Supplementary Note: Sequential Changes to a Minibinder Against the Small Subunit of 3-Isopropylmalate Dehydratase

The target was the 3-isopropylmalate dehydratase small subunit from *Dysosmobacter*, part of an enzyme of leucine biosynthesis; the sequence used may be a single domain of it. The binder was a 68-residue, three-helix minibinder.

Target sequence: MKEHEKSRVWLFGDNVNTDLMSPGYTWNMEWSEAKKHILVNHPRFAPEVREGDIIVAGDNFGCGSSREAAPQNLLKLGVKAVVARSFARIFFRNSIALGLPVIVSRDAASILKDGDLVSLDIENDTFQKEDGMDIGMEPYSGELLDMIKSGGMMSRLKAMKEKGEI
Starting binder sequence: SQEELDKYAQEEFVELLKNAGIELPEEVMKQFKLIFDYAAEKAKDPFTEEDAKEQAENLFKMVKRVLN

Everything said here about structure and binding was computed, and none of it was measured. The target's site combined positive charge (R89, R93, R156, K158, K161), greasy surface (F92, I96, L144, M147, M153, M154, L157, M160) and a few acids (E68, E138, E143). Binder helices 2 and 3 covered most of it, with helix 1 and the loops reaching R89. Each variant was compared with the baseline, the best design so far, which was replaced only when a variant was predicted to be better.

Variant 1. Y38D and A39L were made together in helix 2. Y38 had packed against the target's F92, I96, Y140 and L144, and A39 against F92 and R93. Applied to this binder, the pair was predicted to be neutral for binding the target, and the baseline stayed. D38 kept only L144 and hydrogen-bonded to S141, while L39 held the same two residues as alanine. The new polar contact may have offset the lost aromatic packing.

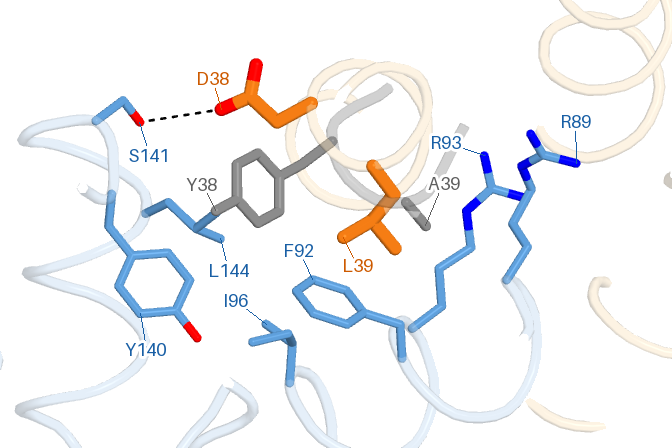
Close-up of Y38D and A39L, with the old side chains gray, the new ones orange and the target's R89, F92, R93, I96, Y140, S141 and L144 blue. Each close-up shows one of several predicted models, with close polar atoms joined by dashes; a bond that most other predictions lack is treated as absent in the text.

Variant 2. Q55A and R65E both fell in helix 3. Q55 had packed on the target's I90 and R93, with a backbone hydrogen bond to R93; R65 had formed a salt bridge with E68. On this prediction, the two changes would make binding no different, so the baseline was kept. A55 touched only I90, and E65 placed like charge near E68. The binder's K61 now paired with E68, which may have compensated.

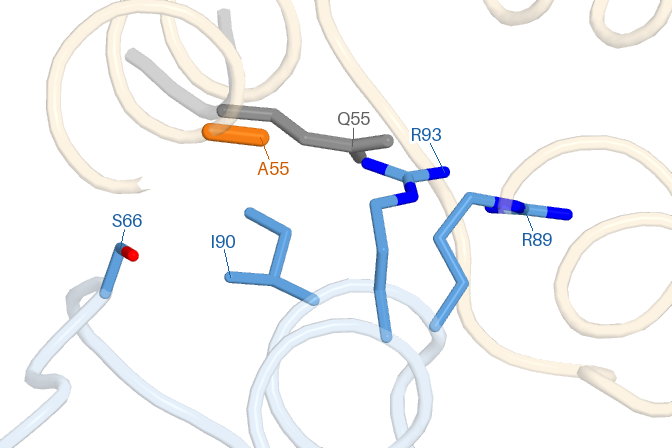
Close-up of Q55A, with the target's S66, R89, I90 and R93.

Variant 3. V28I in helix 2 was combined with D45R in the loop before helix 3. V28 had packed on the target's M153 and M160. D45 had packed on A88 and R89, and held R89 through a salt bridge and hydrogen bonds from both its side chain and its backbone. The grip of the V28I, D45R variant on the target was predicted to loosen, and the baseline stood. I28 kept its contacts and added R156, but R45 turned to N15 and N60. A positive side chain is poorly suited to a place beside R89, which probably explains the loss.

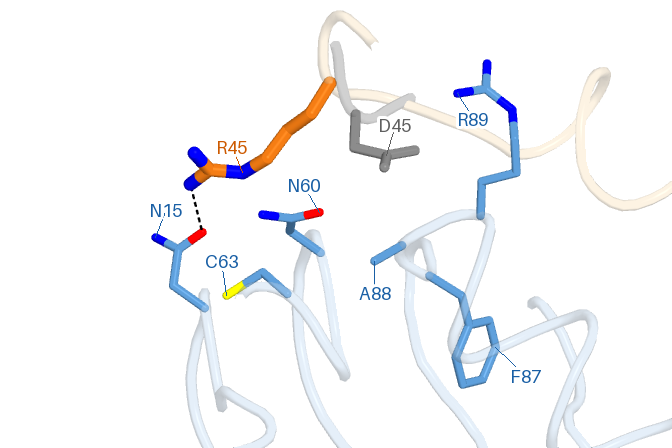
Close-up of D45R, with the target's N15, N60, C63, F87, A88 and R89.

Variant 4. Y38F in helix 2 was paired with F47L in the loop. Y38 had packed on the target's F92, I96, Y140 and L144, and F47 on R89 and I90. Applied to this binder, these changes were predicted to be neutral for binding the target; the baseline was unchanged. F38 preserved all four contacts, whereas L47 kept only R89. Phenylalanine retains the aromatic ring, so the tyrosine hydroxyl probably mattered little here.

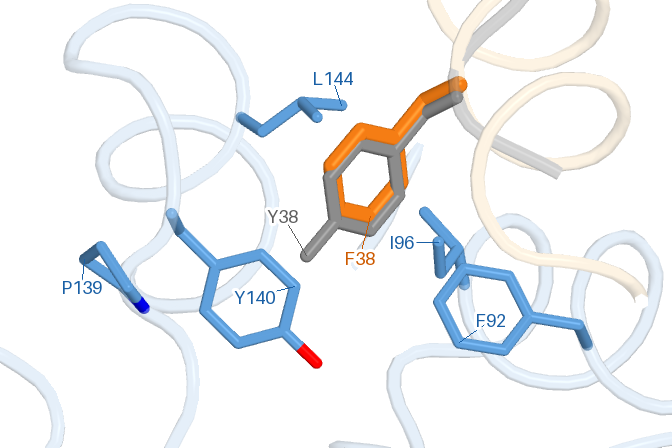
Close-up of Y38F, with the target's F92, I96, P139, Y140 and L144.

Variant 5. F47D and Q55S were tried next. F47 had packed on the target's R89 and I90; Q55 had packed on I90 and R93, with a backbone hydrogen bond to R93. On this prediction, F47D with Q55S would make binding neither stronger nor weaker, and the baseline remained. D47 formed a salt bridge with R89 while D45 lost its own, so one acid may have stood in for the other. S55 still packed on I90 and hydrogen-bonded to R93.

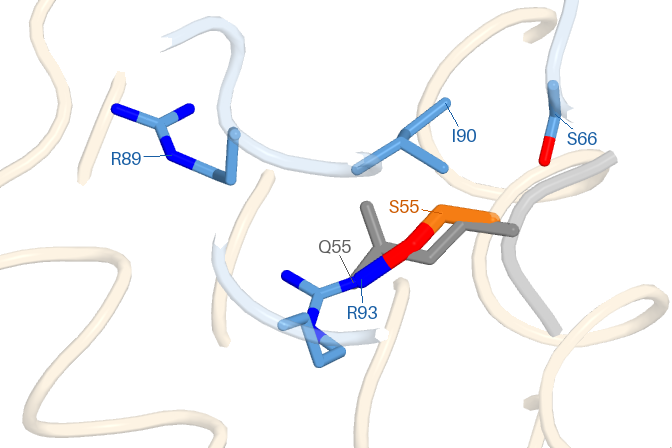
Close-up of Q55S, with the target's S66, R89, I90 and R93.

Variant 6. D45E was combined with L59P in helix 3. D45 had held the target's R89 by charge and hydrogen bonds and packed on A88; L59 had packed on R93. The grip of this variant on the target was predicted to loosen, leaving the baseline in place. E45 shifted to N60 and lost R89 altogether, while P59 still touched R93. The lost hold on R89 is a likely cause, although proline, a poor fit within a helix, may have contributed.

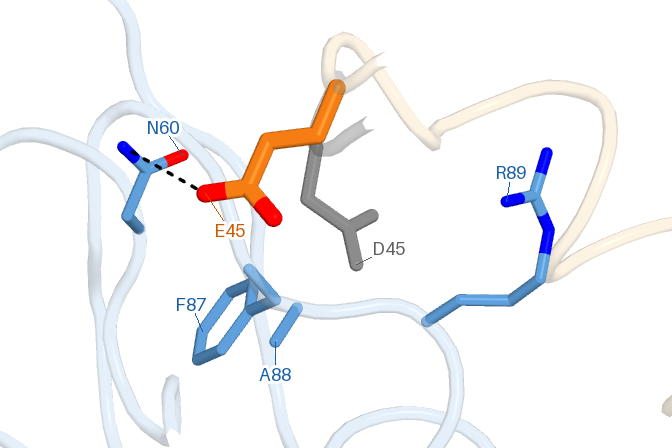
Close-up of D45E, with the target's N60, F87, A88 and R89.

Variant 7. A43I, in the loop after helix 2, was made with L59M in helix 3. A43 had packed on the target's R89, and L59 on R93. Applied to this binder, the pair was predicted to be beneficial for binding the target, and it became the new baseline. I43 reached F87, R89 and F92 and added a backbone hydrogen bond to R89; M59 touched R93 and A97. The larger nonpolar side chains probably covered more of the greasy surface.

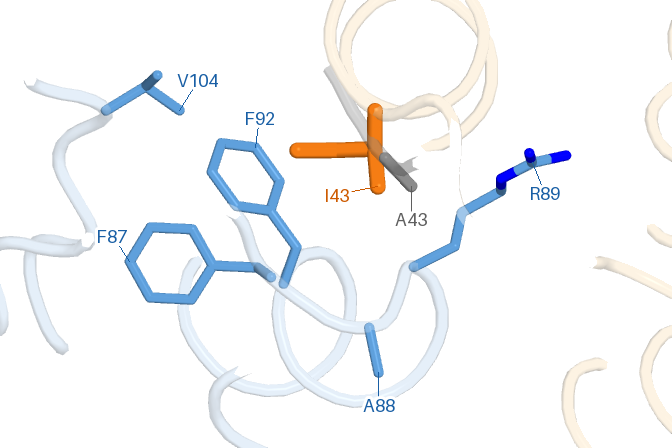
Close-up of A43I, with the target's F87, A88, R89, F92 and V104.

Variant 8. D6E in helix 1 was joined to F47D. In the new baseline D6 formed salt bridges with the target's R89 and R93, and F47 packed on R89 and I90. On this prediction, D6E with F47D would make binding much weaker, so the baseline was retained. E6 made no lasting contact, and D47 only brushed R89. Losing the acid's pairing with both arginines may explain much of the drop, since F47D had been tolerated beside Q55S in the earlier baseline.

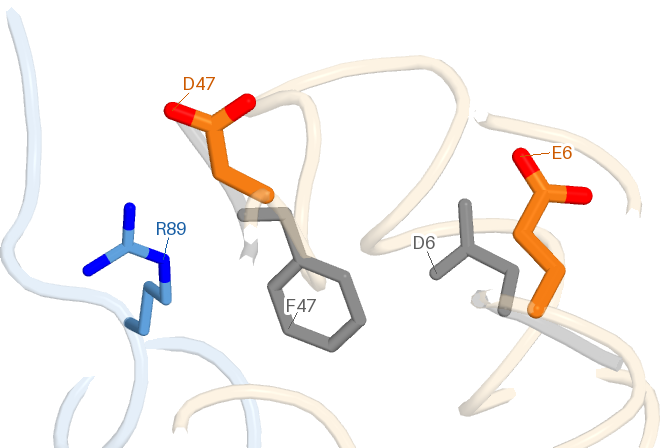
Close-up of D6E and F47D, with the old binder laid onto the new pose and the target's R89 drawn.

Variant 9. P25K, in the loop before helix 2, accompanied L34V. P25 had packed on the target's M160 and I166, and L34 on E143 and L144. The grip of the P25K, L34V variant on the target was predicted neither to tighten nor to loosen, and the baseline held. K25 had only slight contact with E165, and V34 kept E143 alone. These losses would suggest a penalty, so the contacts do not explain the neutral result.

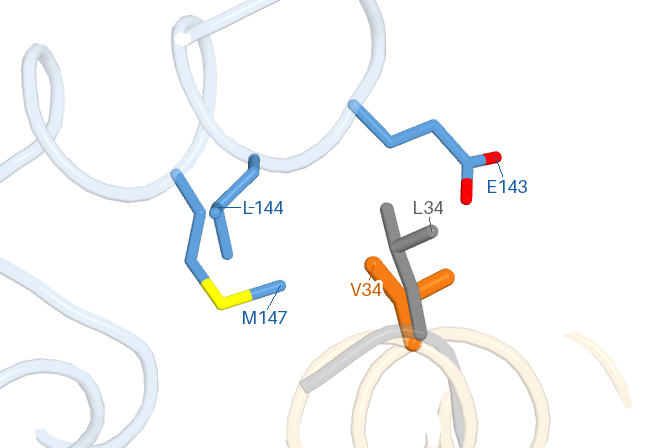
Close-up of L34V, with the target's E143, L144 and M147.

Variant 10. E27Y and A40G were both in helix 2. E27 had lightly touched the target's R156, and A40 had done the same with R89 and R93. Applied to this binder, the two changes were predicted to be neutral for binding the target, and the baseline was kept. Y27 packed on M160, while G40 grazed R93. Neither original side chain had much contact to lose, which may be why little changed.

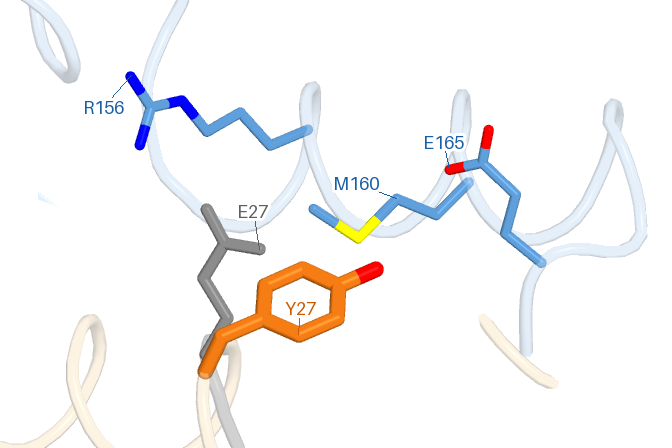
Close-up of E27Y, with the target's R156, M160 and E165.

Variant 11. D45E returned, now with V66P in helix 3. D45 had again held the target's R89 by charge and hydrogen bonds; V66 had packed on M154, L157 and K158. On this prediction, D45E with V66P would make binding weaker, and the baseline stayed. E45 kept its backbone hydrogen bond to R89 and gained one to S86, but sat near the like charge of D59. P66 made no lasting contact. The loss of valine's nonpolar packing probably contributed, though the two effects cannot be separated.

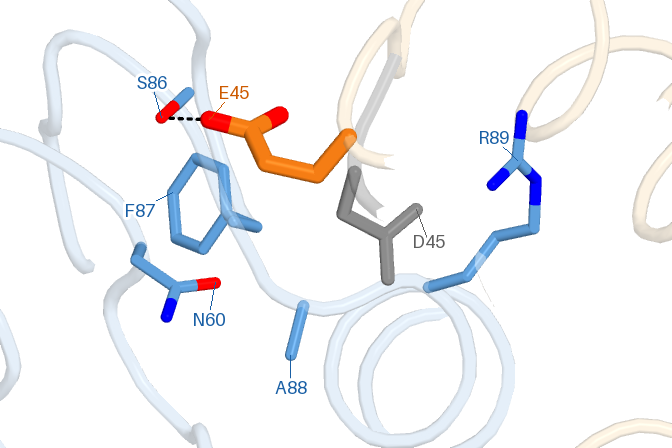
Close-up of D45E, with the target's N60, S86, F87, A88 and R89.

Variant 12. L24G, in the loop before helix 2, was made with I35V. L24 had lightly touched the target's L157 and I166; I35 had packed on R93, I96, A97, M147 and M153. The grip of this variant on the target was predicted to loosen greatly, so the baseline was not replaced. G24 touched nothing, and V35 lost only A97. These direct losses look small for so large a drop; glycine's flexibility may have played a part.

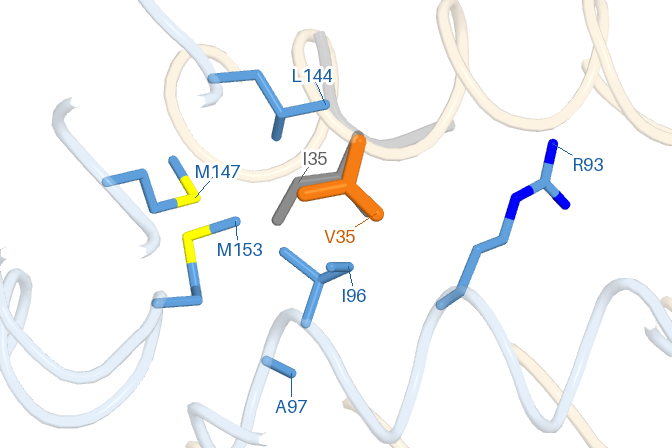
Close-up of I35V, with the target's R93, I96, A97, L144, M147 and M153.

Variant 13. Q31E in helix 2 was combined with Q55S in helix 3. Q31 had packed on the target's M147 and M153 and hydrogen-bonded to R156; Q55 had packed on I90 and R93 and hydrogen-bonded to N94. Applied to this binder, the pair was predicted to be detrimental to binding the target, and the baseline remained. E31 gained a salt bridge with R156, and S55 exchanged N94 for a hydrogen bond to R93. The contacts do not clearly explain the loss, as Q55S had been neutral alongside F47D.

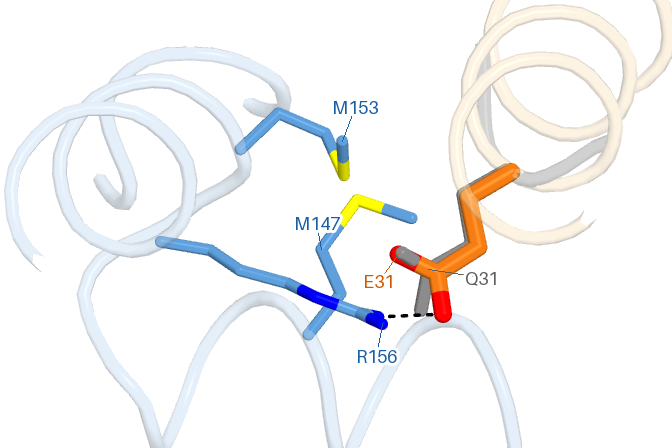
Close-up of Q31E, with the target's M147, M153 and R156.

Variant 14. E54K and K61N both changed helix 3. E54 had packed on the target's S65 and S66 and hydrogen-bonded to the backbone of S66, while K61 had made no lasting contact. On this prediction, E54K with K61N would make binding stronger, and the variant became the baseline. K54 only skimmed S66 and I90, and N61 only skimmed E68. V66 gained a backbone hydrogen bond to K161, but the contacts do not account for the gain.

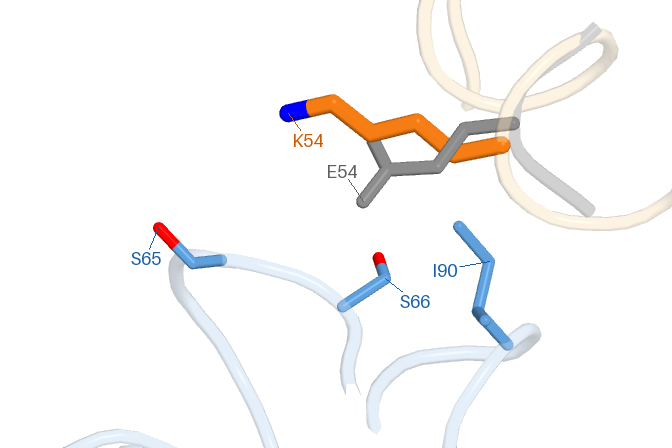
Close-up of E54K, with the target's S65, S66 and I90.

Variant 15. L24I, before helix 2, was paired with L34F within it. L24 had lightly touched the target's L157 and I166, and L34 had packed on E143 and L144. The grip of the L24I, L34F variant on the target was predicted to tighten, and it replaced the baseline. I24 packed on L157, and F34 on E143 and M147. The broader aromatic side chain beside a methionine may have helped, but the two changes were not separated.

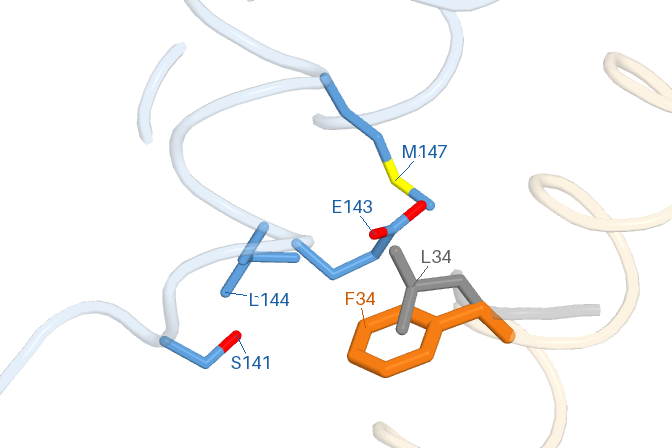
Close-up of L34F, with the target's S141, E143, L144 and M147.

Variant 16. F32V in helix 2 was combined with Q55E in helix 3. F32 had packed on the target's M153, M154 and L157; Q55 had packed on I90 and R93 and hydrogen-bonded to R93 and N94. Applied to this binder, the pair was predicted to be strongly detrimental to binding the target, and the baseline stood. V32 kept only M153, whereas E55 formed salt bridges with R89 and R93. Lost nonpolar bulk at position 32 probably outweighed the added charge pairs.

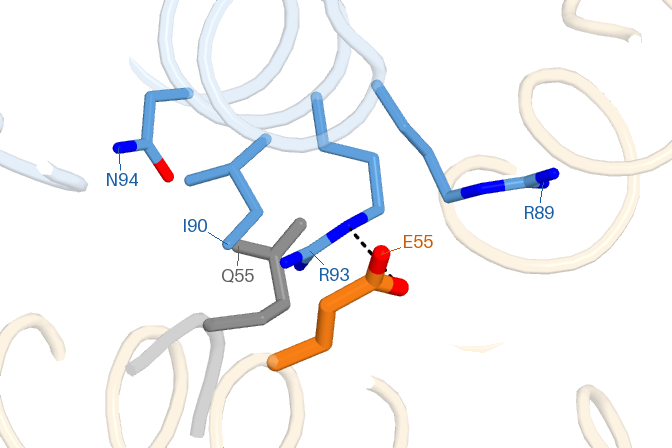
Close-up of Q55E, with the target's R89, I90, R93 and N94.

The best design overall was therefore variant 15, which carried L24I, L34F, A43I, E54K, L59M and K61N. It was predicted to bind far better than the starting design, through a confidently modelled interface.

Final binder sequence: SQEELDKYAQEEFVELLKNAGIEIPEEVMKQFKFIFDYAAEKIKDPFTEEDAKKQAENMFNMVKRVLN

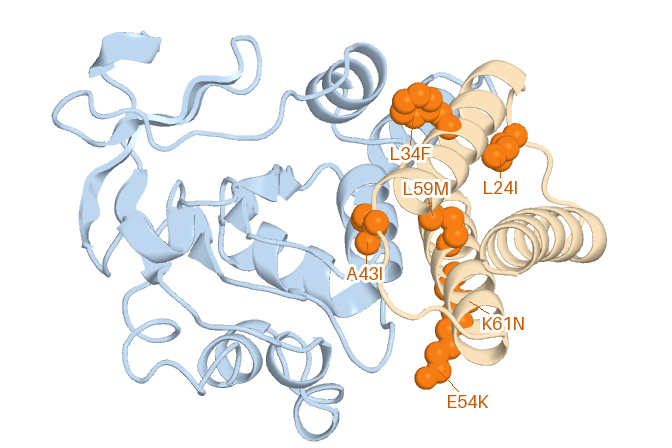
The whole final complex, with the target pale blue, the binder pale orange and the side chains that differ from the start shown as orange spheres.

What this target wants from a binder. The predictions favor short acids facing the target's R89 and R93. D45 is the clearest case: arginine once and glutamate twice were each predicted to be worse, though always with a partner change. D6 also appears worth keeping, with the same doubt. Against the target's M153, M154 and L157, they favor nonpolar side chains, with phenylalanine at 32 and valine at 66. Isoleucine at 43 and methionine at 59 improved the design together, as did isoleucine at 24 and phenylalanine at 34. Lysine at 54 and asparagine at 61 also helped as a pair, for reasons the contacts leave open.

Glutamine remained the choice at 31 and 55, although alanine and serine at 55 were tolerated in the starting design. Positions 25, 27, 38 and 40 accepted the changes tried. The predictions advise against a positive charge beside R89, proline within helix 3, glycine at 24 and trimming F32, while leaving each one's separate effect unproven.